A methionine forms the very tip of profilin's N-terminus, beside a short helix and a cluster of aromatic side chains. This patch of profilin, a small actin-binding protein, is the target of an antibody Fv made of a heavy chain (HC) and a light chain (LC). Every structure and binding outcome described here comes from a predictive model, and none has been measured.

The target sequence is: MSWQAYVDTSLVATGHIDKGAIVSAAGDSAWATSADFQLKPEEMKAISSIVSENKAAIDKAFAEGLYIGGERYVLTRVEGRSLYARAGRLGVAVAKTTQAIVVGHHGEAQVAGNATSTVEALADYLIGQGY

The starting design is: VH: QVQLVQSGAEVKKPGSSVKVSCKASGYFSEGDAISWVRQAPGQGLEWIGGIFYFFELTNYNAKFQGRVTITVDKSTTTAYMELSSLRSEDTAVYFCARSPGRYYNGGMAVWGQGTTVTVSS VL: DIQMTQSPSSLSASVGDRVTITCKASQSIYDYLAWYQQKPGKAPKFLIYAASSRASGVPDRFSGSGSGTDFTLTISSLQPEDFATYFCQQAISLRDTFGQGTKLEIK

Computed backbone of the complex, before any changes:
């Protein structure tokens, strides 16, 4: 049993995500991360609040940006349990499950739509497993 | 380094339940899992289920779904496996094993000594 | 669930022999494959992880190889203490599975 396997195989190995993480739904701990993808505690809490449909957190993130690994991303889409944010050609897709939050970063050579689909597919799979 | 010490041997009648304990001598890290694995006499290893220690999230082998409950007690650093509606084919040695969350690609690095459960009329 | 198939089920060998045991997964598990050594009356011992990395204290004569679906455990020069049953295990999913085991006996 390993959470790290989901990051390494279901996110990164797809070729659509260059760095990933799985975080608790409360945003208080990282269960698995790519080696070069360190989310700060305040970043995980912000993500959790947004994908938990906290209106104040959503409004703040649209106004001020969303920070991922210390870098500012522009929040462009929030759809229920999911969000997408962009910094130039870089992007971050996020989807919440019952107990977890799936985070996928993509690089300049990768496509936002494919990155989002990859993150959503893993989130749906985890929900089906009771997570 | 973590050591796992299990409760002693059990002799049970068919239809009863058994609860085996697995006490850790050290601390768990986030993402760590405890698995329960059994071995019937002369047979291979069969995964029963596991629990992510801090998250208390369980997964079970479908064969045991509905008869097995895996829990943790964080105050005593102990995991438990309870198997109900016992049958003679449940006679086996029951092991607990620890898989570190961030190392060994999910391999079971540390094993308890095993608990013999005998189910007989 | 991911099925793990070991072969052979048993083999006999002499001290000093080179021994090879194979393990096949029903679908790709990348390198999320572990090997265990078990002696009678004992708990399994962690031998190989990540398909090819030796666990702490495991002698150099043990080596693992493979990725994807096909994996091999090799003992380069068999010692008396190596007569045991060996199991492979996939750890890629939330539901672990073991191979049936390979019993290595003295000839």
């Amino acid at each position: 049993m390993s959470w790290q396997a989901y990051v390494d195989t279901s996110l990164v190995a797809t070729g659509h995500i260059d760095k990933g993480a799985i975080v608790s739904a409360a945003g208080d701990s990282a269960w698995a991360t790519s080696a070069d993808f360190q989310l700060k505690p305040e970043e995980m809490k912000a993500i959790s609040s947004i994908v938990s449909e906290n209106k104040a957190a959503i409004d703040k993130a649209f106004a001020e940006g969303l920070y991922i690994g210390g870098e500012r991303y522009v929040l462009t889409r929030v759809e229920g349990r999911s969000l997408y944010a962009r910094a130039g050609r870089l992007g971050v897709a996020v989807a919440k499950t019952t107990q977890a939050i799936v985070v996928g970063h993509h690089g300049e050579a990768q496509v936002a739509g494919n990155a989002t689909s990859t993150v959503e597919a893993l989130a749906d799979y985890l929900i089906g497993q009771g997570y | 380094q973590v050591q796992l010490v299990q409760s002693g041997a059990e002799v049970k009648k068919p239809g009863s339940s058994v609860k085996v304990s697995c006490k850790a001598s050290g601390y768990f890290s986030e993402g760590d899992a405890i698995s329960w694995v059994r071995q019937a006499p002369g047979q291979g290893l069969e995964w029963i289920g596991g629990i992510f220690y801090f998250f208390e999230l369980t997964n079970y082998n479908a064969k045991f779904q509905g008869r097995v409950t895996i829990t943790v007690d964080k105050s005593t650093t102990t995991a438990y496996m309870e198997l109900s509606s016992l049958r003679s084919e449940d006679t086996a040695v029951y092991f607990c094993a620890r898989s570190p969350g961030r190392y060994y690609n999910g391999g079971m690095a540390v094993w308890g000594q095993g608990t013999t459960v005998t189910v007989s009329s | 669930d991911i099925q793990m198939t070991q072969s052979p089920s048993s083999l006999s060998a002499s001290v000093g022999d080179r021994v090879t045991i194979t393990c096949k997964a029903s679908q790709s598990i990348y390198d999320y494959l572990a090997w265990y050594q078990q002696k009678p009356g004992k708990a399994p011992k962690f031998l190989i992880y990540a398909a090819s990395s030796r666990a702490s204290g495991v002698p150099d004569r043990f080596s693992g190889s493979g990725s994807g679906t096909d994996f091999t455990l090799t003992i380069s020069s068999l010692q008396p203490e190596d007569f045991a049953t060996y199991f492979c295990q996939q750890a890629i999913s939330l539901r672990d599975t073991f191979g049936q085991g390979t019993k290595l006996e003295i000839k």

Numbering is sequential along each chain. Binder residues always carry HC or LC, and those without a chain label belong to profilin. Each trial makes a swap in the incumbent, the best design so far, and is judged against it.

At the outset, profilin's Met1 lies against HC Trp47, HC Phe52, HC Asn59 and LC Asp96. HC Phe55 and HC Leu57 rest on Trp31, while LC Leu94 meets Tyr6 and Tyr131. LC Tyr30, LC Tyr32 and LC Ile92 line the target's N-terminal helix.

What happens when HC E30P puts a proline into CDR-H1? Predicted binding is reduced. HC Glu30 only grazes Ser29 and Ala30 in a target loop, and the proline keeps no consistent contact with profilin. So little is lost that the contacts hardly explain the result, though proline's restricted backbone may suit this loop poorly. The starting design remains the incumbent.

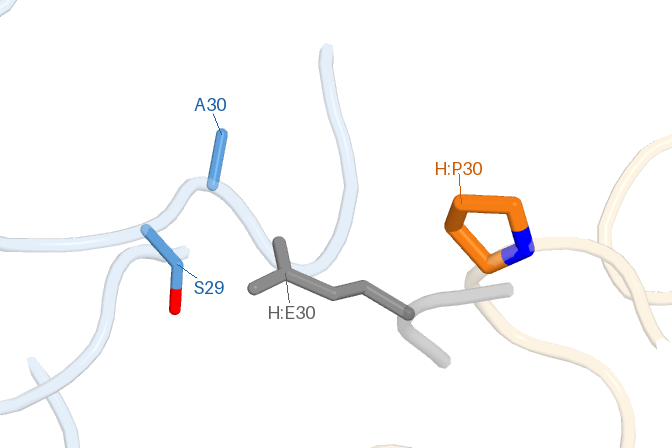
HC E30P is shown with the old side chain in gray, the new one in orange, and profilin's Ser29 and Ala30 in blue. In every panel, a dashed line is a polar contact in that particular model; the description keeps to bonds found in a majority of the models.

How does the design respond to LC D96Q in CDR-L3? The swap is predicted to be severely damaging. LC Asp96 lies against Met1 and hydrogen-bonds to its backbone, whereas with glutamine the model cannot place the binder with confidence. Glutamine is neutral and one carbon longer, so its polar end may fit badly here, but without a reliable structure that is conjecture. The aspartate stays.

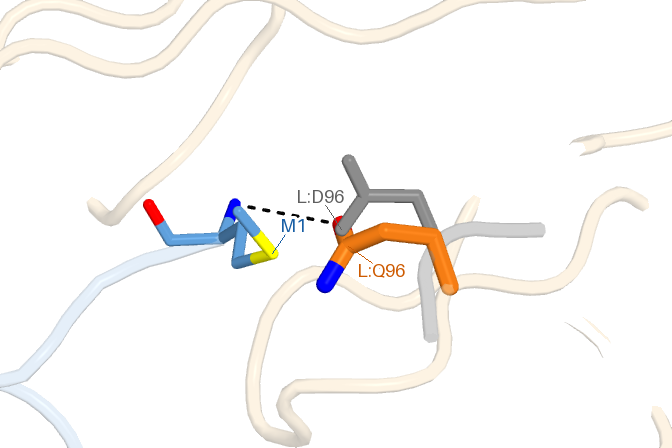
LC D96Q is shown beside profilin's Met1.

What does HC I51P do in CDR-H2? By the model, this design is far less likely to bind. HC Ile51 makes only glancing contact with Met1, yet the proline variant has no dependable docked arrangement. The isoleucine probably matters as structural support: proline removes a backbone hydrogen-bond donor and could distort the strand leading to HC Phe52. The swap is dropped.

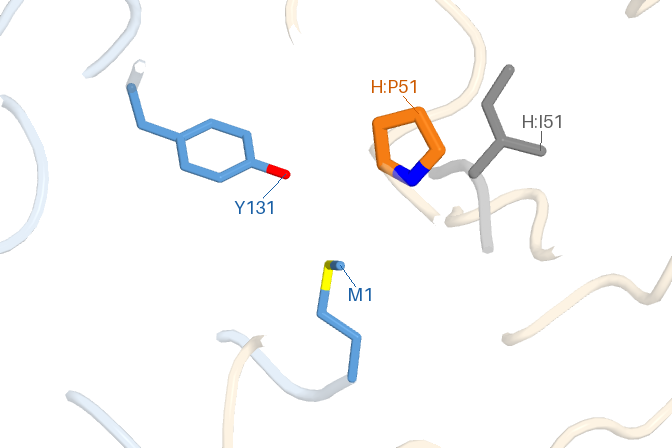
HC I51P appears with profilin's Met1 and Tyr131.

What follows from HC F52P, one position further along? It is predicted to diminish binding. The ring of HC Phe52 nestles against Met1 and Trp3, a natural pairing with a sulfur-containing chain and an indole. With proline the modelled complex is too uncertain for contacts to be read. Lost nonpolar surface and an altered backbone could both contribute, and the incumbent stands.

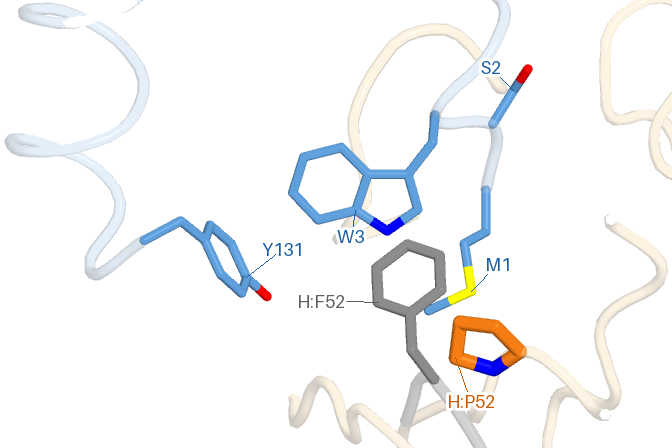
HC F52P is drawn with profilin's Met1, Ser2, Trp3 and Tyr131.

How does LC S93T, in CDR-L3, compare with the incumbent? Predicted binding is improved. LC Ser93 brushes Met1 and Ser2, and threonine keeps those light contacts while also just reaching Tyr6. It retains the hydroxyl and adds a methyl group, which may fill a little space near the tyrosine or steady the loop through its branching. LC S93T is carried forward.

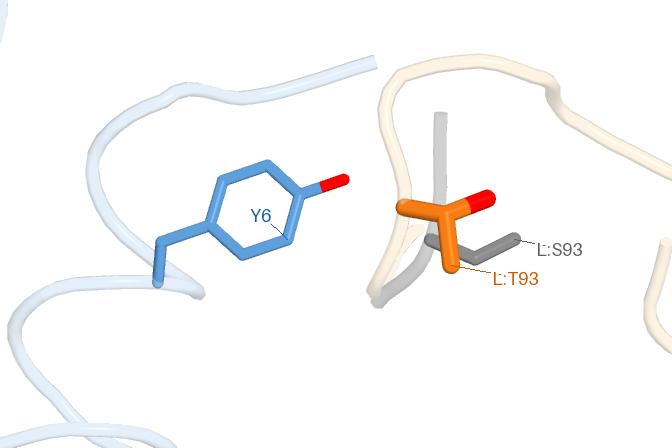
LC S93T is shown next to profilin's Tyr6.

What is the effect of HC F55S in CDR-H2? It is predicted to boost binding greatly. Both the phenylalanine and the serine sit against Trp31, on a target strand, so that contact survives removal of the ring. Elsewhere, HC Ala33 now presses on Met1, and LC Leu94 gains a backbone hydrogen bond to Tyr6. A plausible reading is that the bulky ring keeps the binder from seating fully, and a small residue lets both chains settle. HC F55S joins LC S93T in the incumbent.

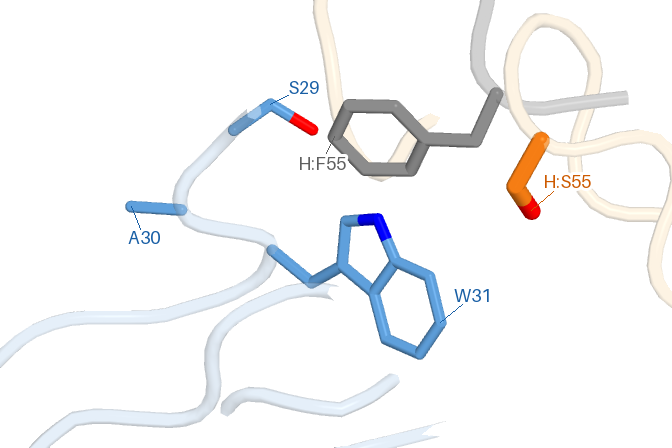
HC F55S appears with profilin's Ser29, Ala30 and Trp31.

What comes of LC L94M in CDR-L3? This swap is predicted to be advantageous. In the incumbent, LC Leu94 touches Met1, Ser2, Trp3, Tyr6 and Tyr131, and methionine keeps the same neighbours. The backbone hydrogen bond to Tyr6 disappears, as does that from HC Gly101 to Ser2. In exchange, HC Leu57 comes to rest on Tyr131, and HC Thr58 forms a backbone hydrogen bond to the same residue. The flexible, unbranched methionine may adapt better to this aromatic cluster, letting the heavy chain close on profilin's C-terminus. The swap is kept.

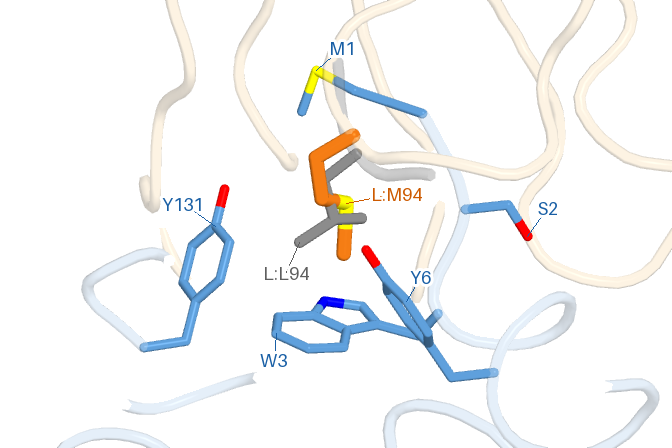
LC L94M is drawn among profilin's Met1, Ser2, Trp3, Tyr6 and Tyr131.

How does HC E30P fare in the present incumbent? It is again predicted to be harmful. HC Glu30 now leans on Trp31, and the proline contacts Ser29 instead. HC Asn59 picks up contact with Met1, but the backbone hydrogen bond from HC Thr58 to Tyr131 is lost. Since proline loses out whether or not the glutamate reaches Trp31, an unfavourable loop shape is a reasonable common explanation. The glutamate is retained.

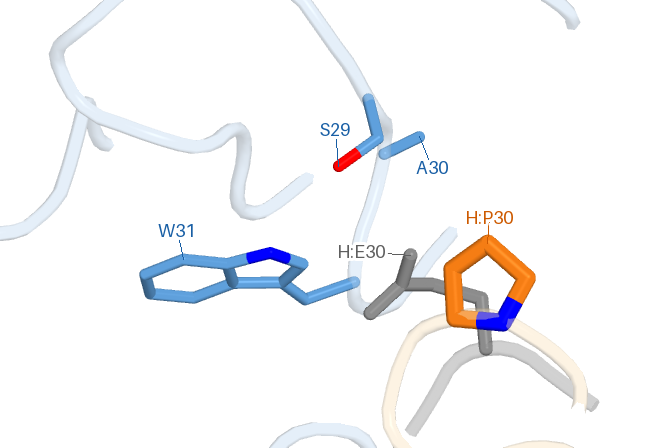
HC E30P is shown with profilin's Ser29, Ala30 and Trp31.

What happens with HC I51F in CDR-H2? The model rates the variant less likely to bind. Phenylalanine, like isoleucine, merely skims Met1, so the contacts offer no explanation. Taken with the earlier proline, the result suggests that isoleucine's shape helps support the loop from within the antibody. The incumbent is unchanged.

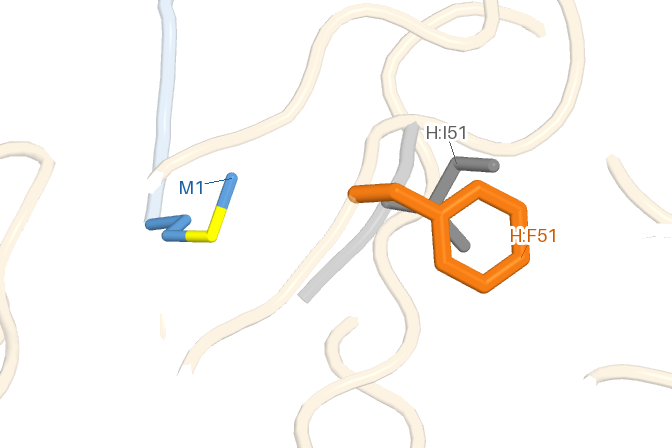
HC I51F appears beside profilin's Met1.

Where does HC S55Y, also in CDR-H2, leave the design? Predicted binding is sharply reduced. Tyrosine keeps the serine's contact with Trp31 and even adds a hydrogen bond to it. However, HC Glu30 leaves Trp31 and hydrogen-bonds to Ser29, HC Phe52 loses Ser2, and HC Thr58 loses its backbone bond to Tyr131. Phenylalanine and tyrosine both do much worse than serine here, which points to bulk as the problem. A new local bond apparently cannot pay for disturbing the wider interface, and the serine stays.

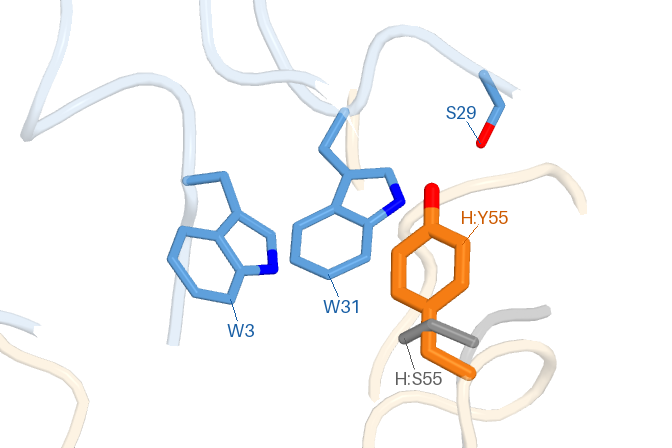
HC S55Y is drawn with profilin's Trp3, Ser29 and Trp31.

What does LC Y32M do in CDR-L1? The swap is predicted to diminish binding. LC Tyr32 lies across Ala5 and Thr9 on the target helix and hydrogen-bonds to Asp8. Methionine preserves the packing but has no hydroxyl to donate to the carboxylate, which is the likely cost. A hydrogen bond gained between HC Glu30 and Ser29 does not appear to compensate, so the tyrosine remains.

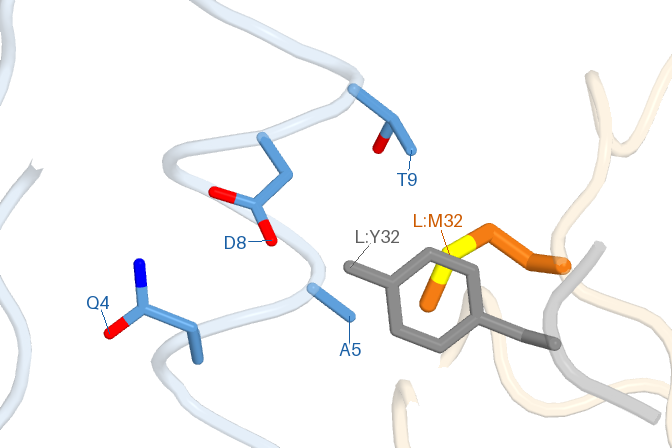
LC Y32M is shown with profilin's Gln4, Ala5, Asp8 and Thr9.

How does LC D96I in CDR-L3 turn out? It is predicted to be tolerated, with binding about unchanged. Isoleucine gives up the aspartate's hydrogen bond to the Met1 backbone and retains only a faint contact with that residue. Neither the charge nor the bond therefore seems essential, and their loss alone is a poor explanation for the glutamine result. Glutamine's length may matter, although it was tried in an earlier design. With no gain, the incumbent keeps its aspartate.

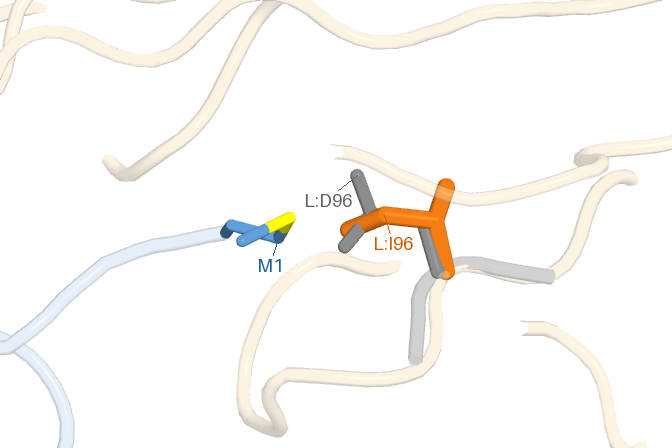
LC D96I appears next to profilin's Met1.

What results from HC G50D at the base of CDR-H2? It is predicted to be highly damaging. HC Gly50 lies just within reach of Met1, while aspartate makes no lasting contact with the target. HC Phe52 and LC Met94 both lose Ser2, and HC Thr58 loses its backbone bond to Tyr131, although HC Glu30 gains packing and a hydrogen bond with Ser29. A charged side chain in a tight, largely nonpolar space probably shifts the binder on the N-terminus. The glycine is kept.

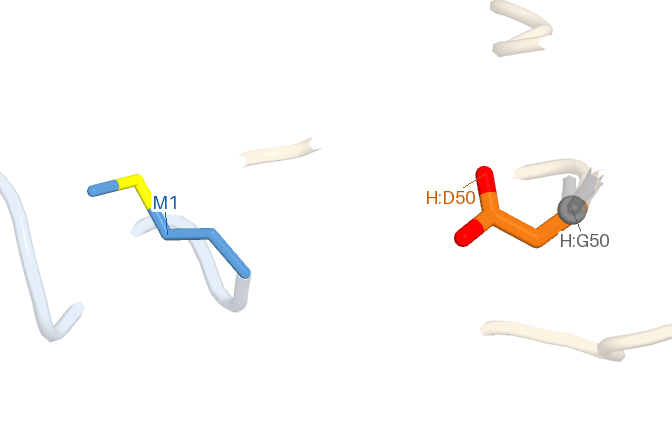
HC G50D is drawn beside profilin's Met1.

What is the outcome of HC F52M in CDR-H2? Predicted binding is reduced. HC Phe52 covers Met1, Ser2 and Trp3, and methionine holds on to Met1 and Trp3 but loses Ser2. As proline also falls short here, the broad, flat ring seems to offer something that nonpolar character alone does not. The phenylalanine stays.

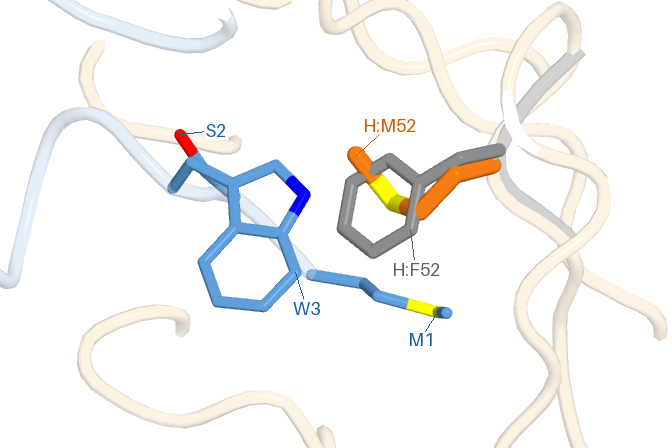
HC F52M is shown with profilin's Met1, Ser2 and Trp3.

The best design overall carries HC F55S and LC S93T/L94M. By the model, it is far more likely to bind than the starting design, and its interface is predicted with confidence.

Its sequence is: VH: QVQLVQSGAEVKKPGSSVKVSCKASGYFSEGDAISWVRQAPGQGLEWIGGIFYFSELTNYNAKFQGRVTITVDKSTTTAYMELSSLRSEDTAVYFCARSPGRYYNGGMAVWGQGTTVTVSS VL: DIQMTQSPSSLSASVGDRVTITCKASQSIYDYLAWYQQKPGKAPKFLIYAASSRASGVPDRFSGSGSGTDFTLTISSLQPEDFATYFCQQAITMRDTFGQGTKLEIK

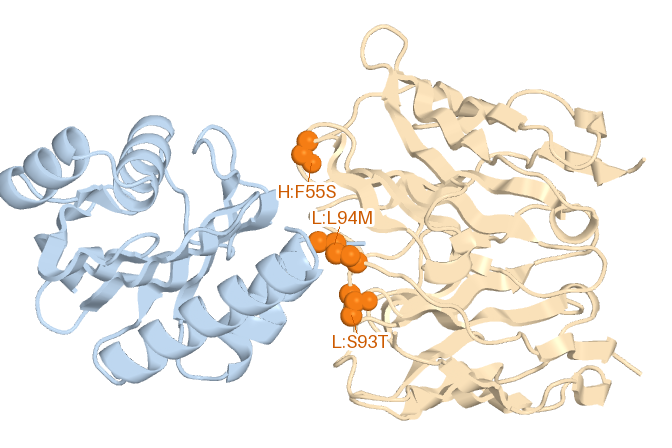
The whole final complex is shown with profilin in pale blue, the binder in pale orange, and the side chains that differ from the start as orange spheres.

The predictions favor a binder that wraps profilin's Met1, Ser2 and Trp3 in nonpolar side chains, with an aromatic ring at HC position 52 and a flexible methionine at LC position 94, which also reaches Tyr6 and Tyr131. Threonine is preferred to serine at LC position 93. Facing Trp31, they favor a small residue at HC position 55, with HC Glu30 and HC Leu57 alongside, while HC Leu57, HC Thr58 and HC Asn59 hold Tyr131. Along the helix, LC position 32 does better with a tyrosine that can both pack and hydrogen-bond to Asp8. LC Tyr30 and LC Ile92 add contacts there, though neither was varied. LC position 96 accepts aspartate or isoleucine.

The predictions disfavor aromatic bulk at HC positions 51 and 55, aspartate in place of HC Gly50, glutamine at LC position 96, and proline at HC positions 30, 51 and 52. Across the site, they appear to reward a close overall fit around profilin's two termini more than any single added hydrogen bond.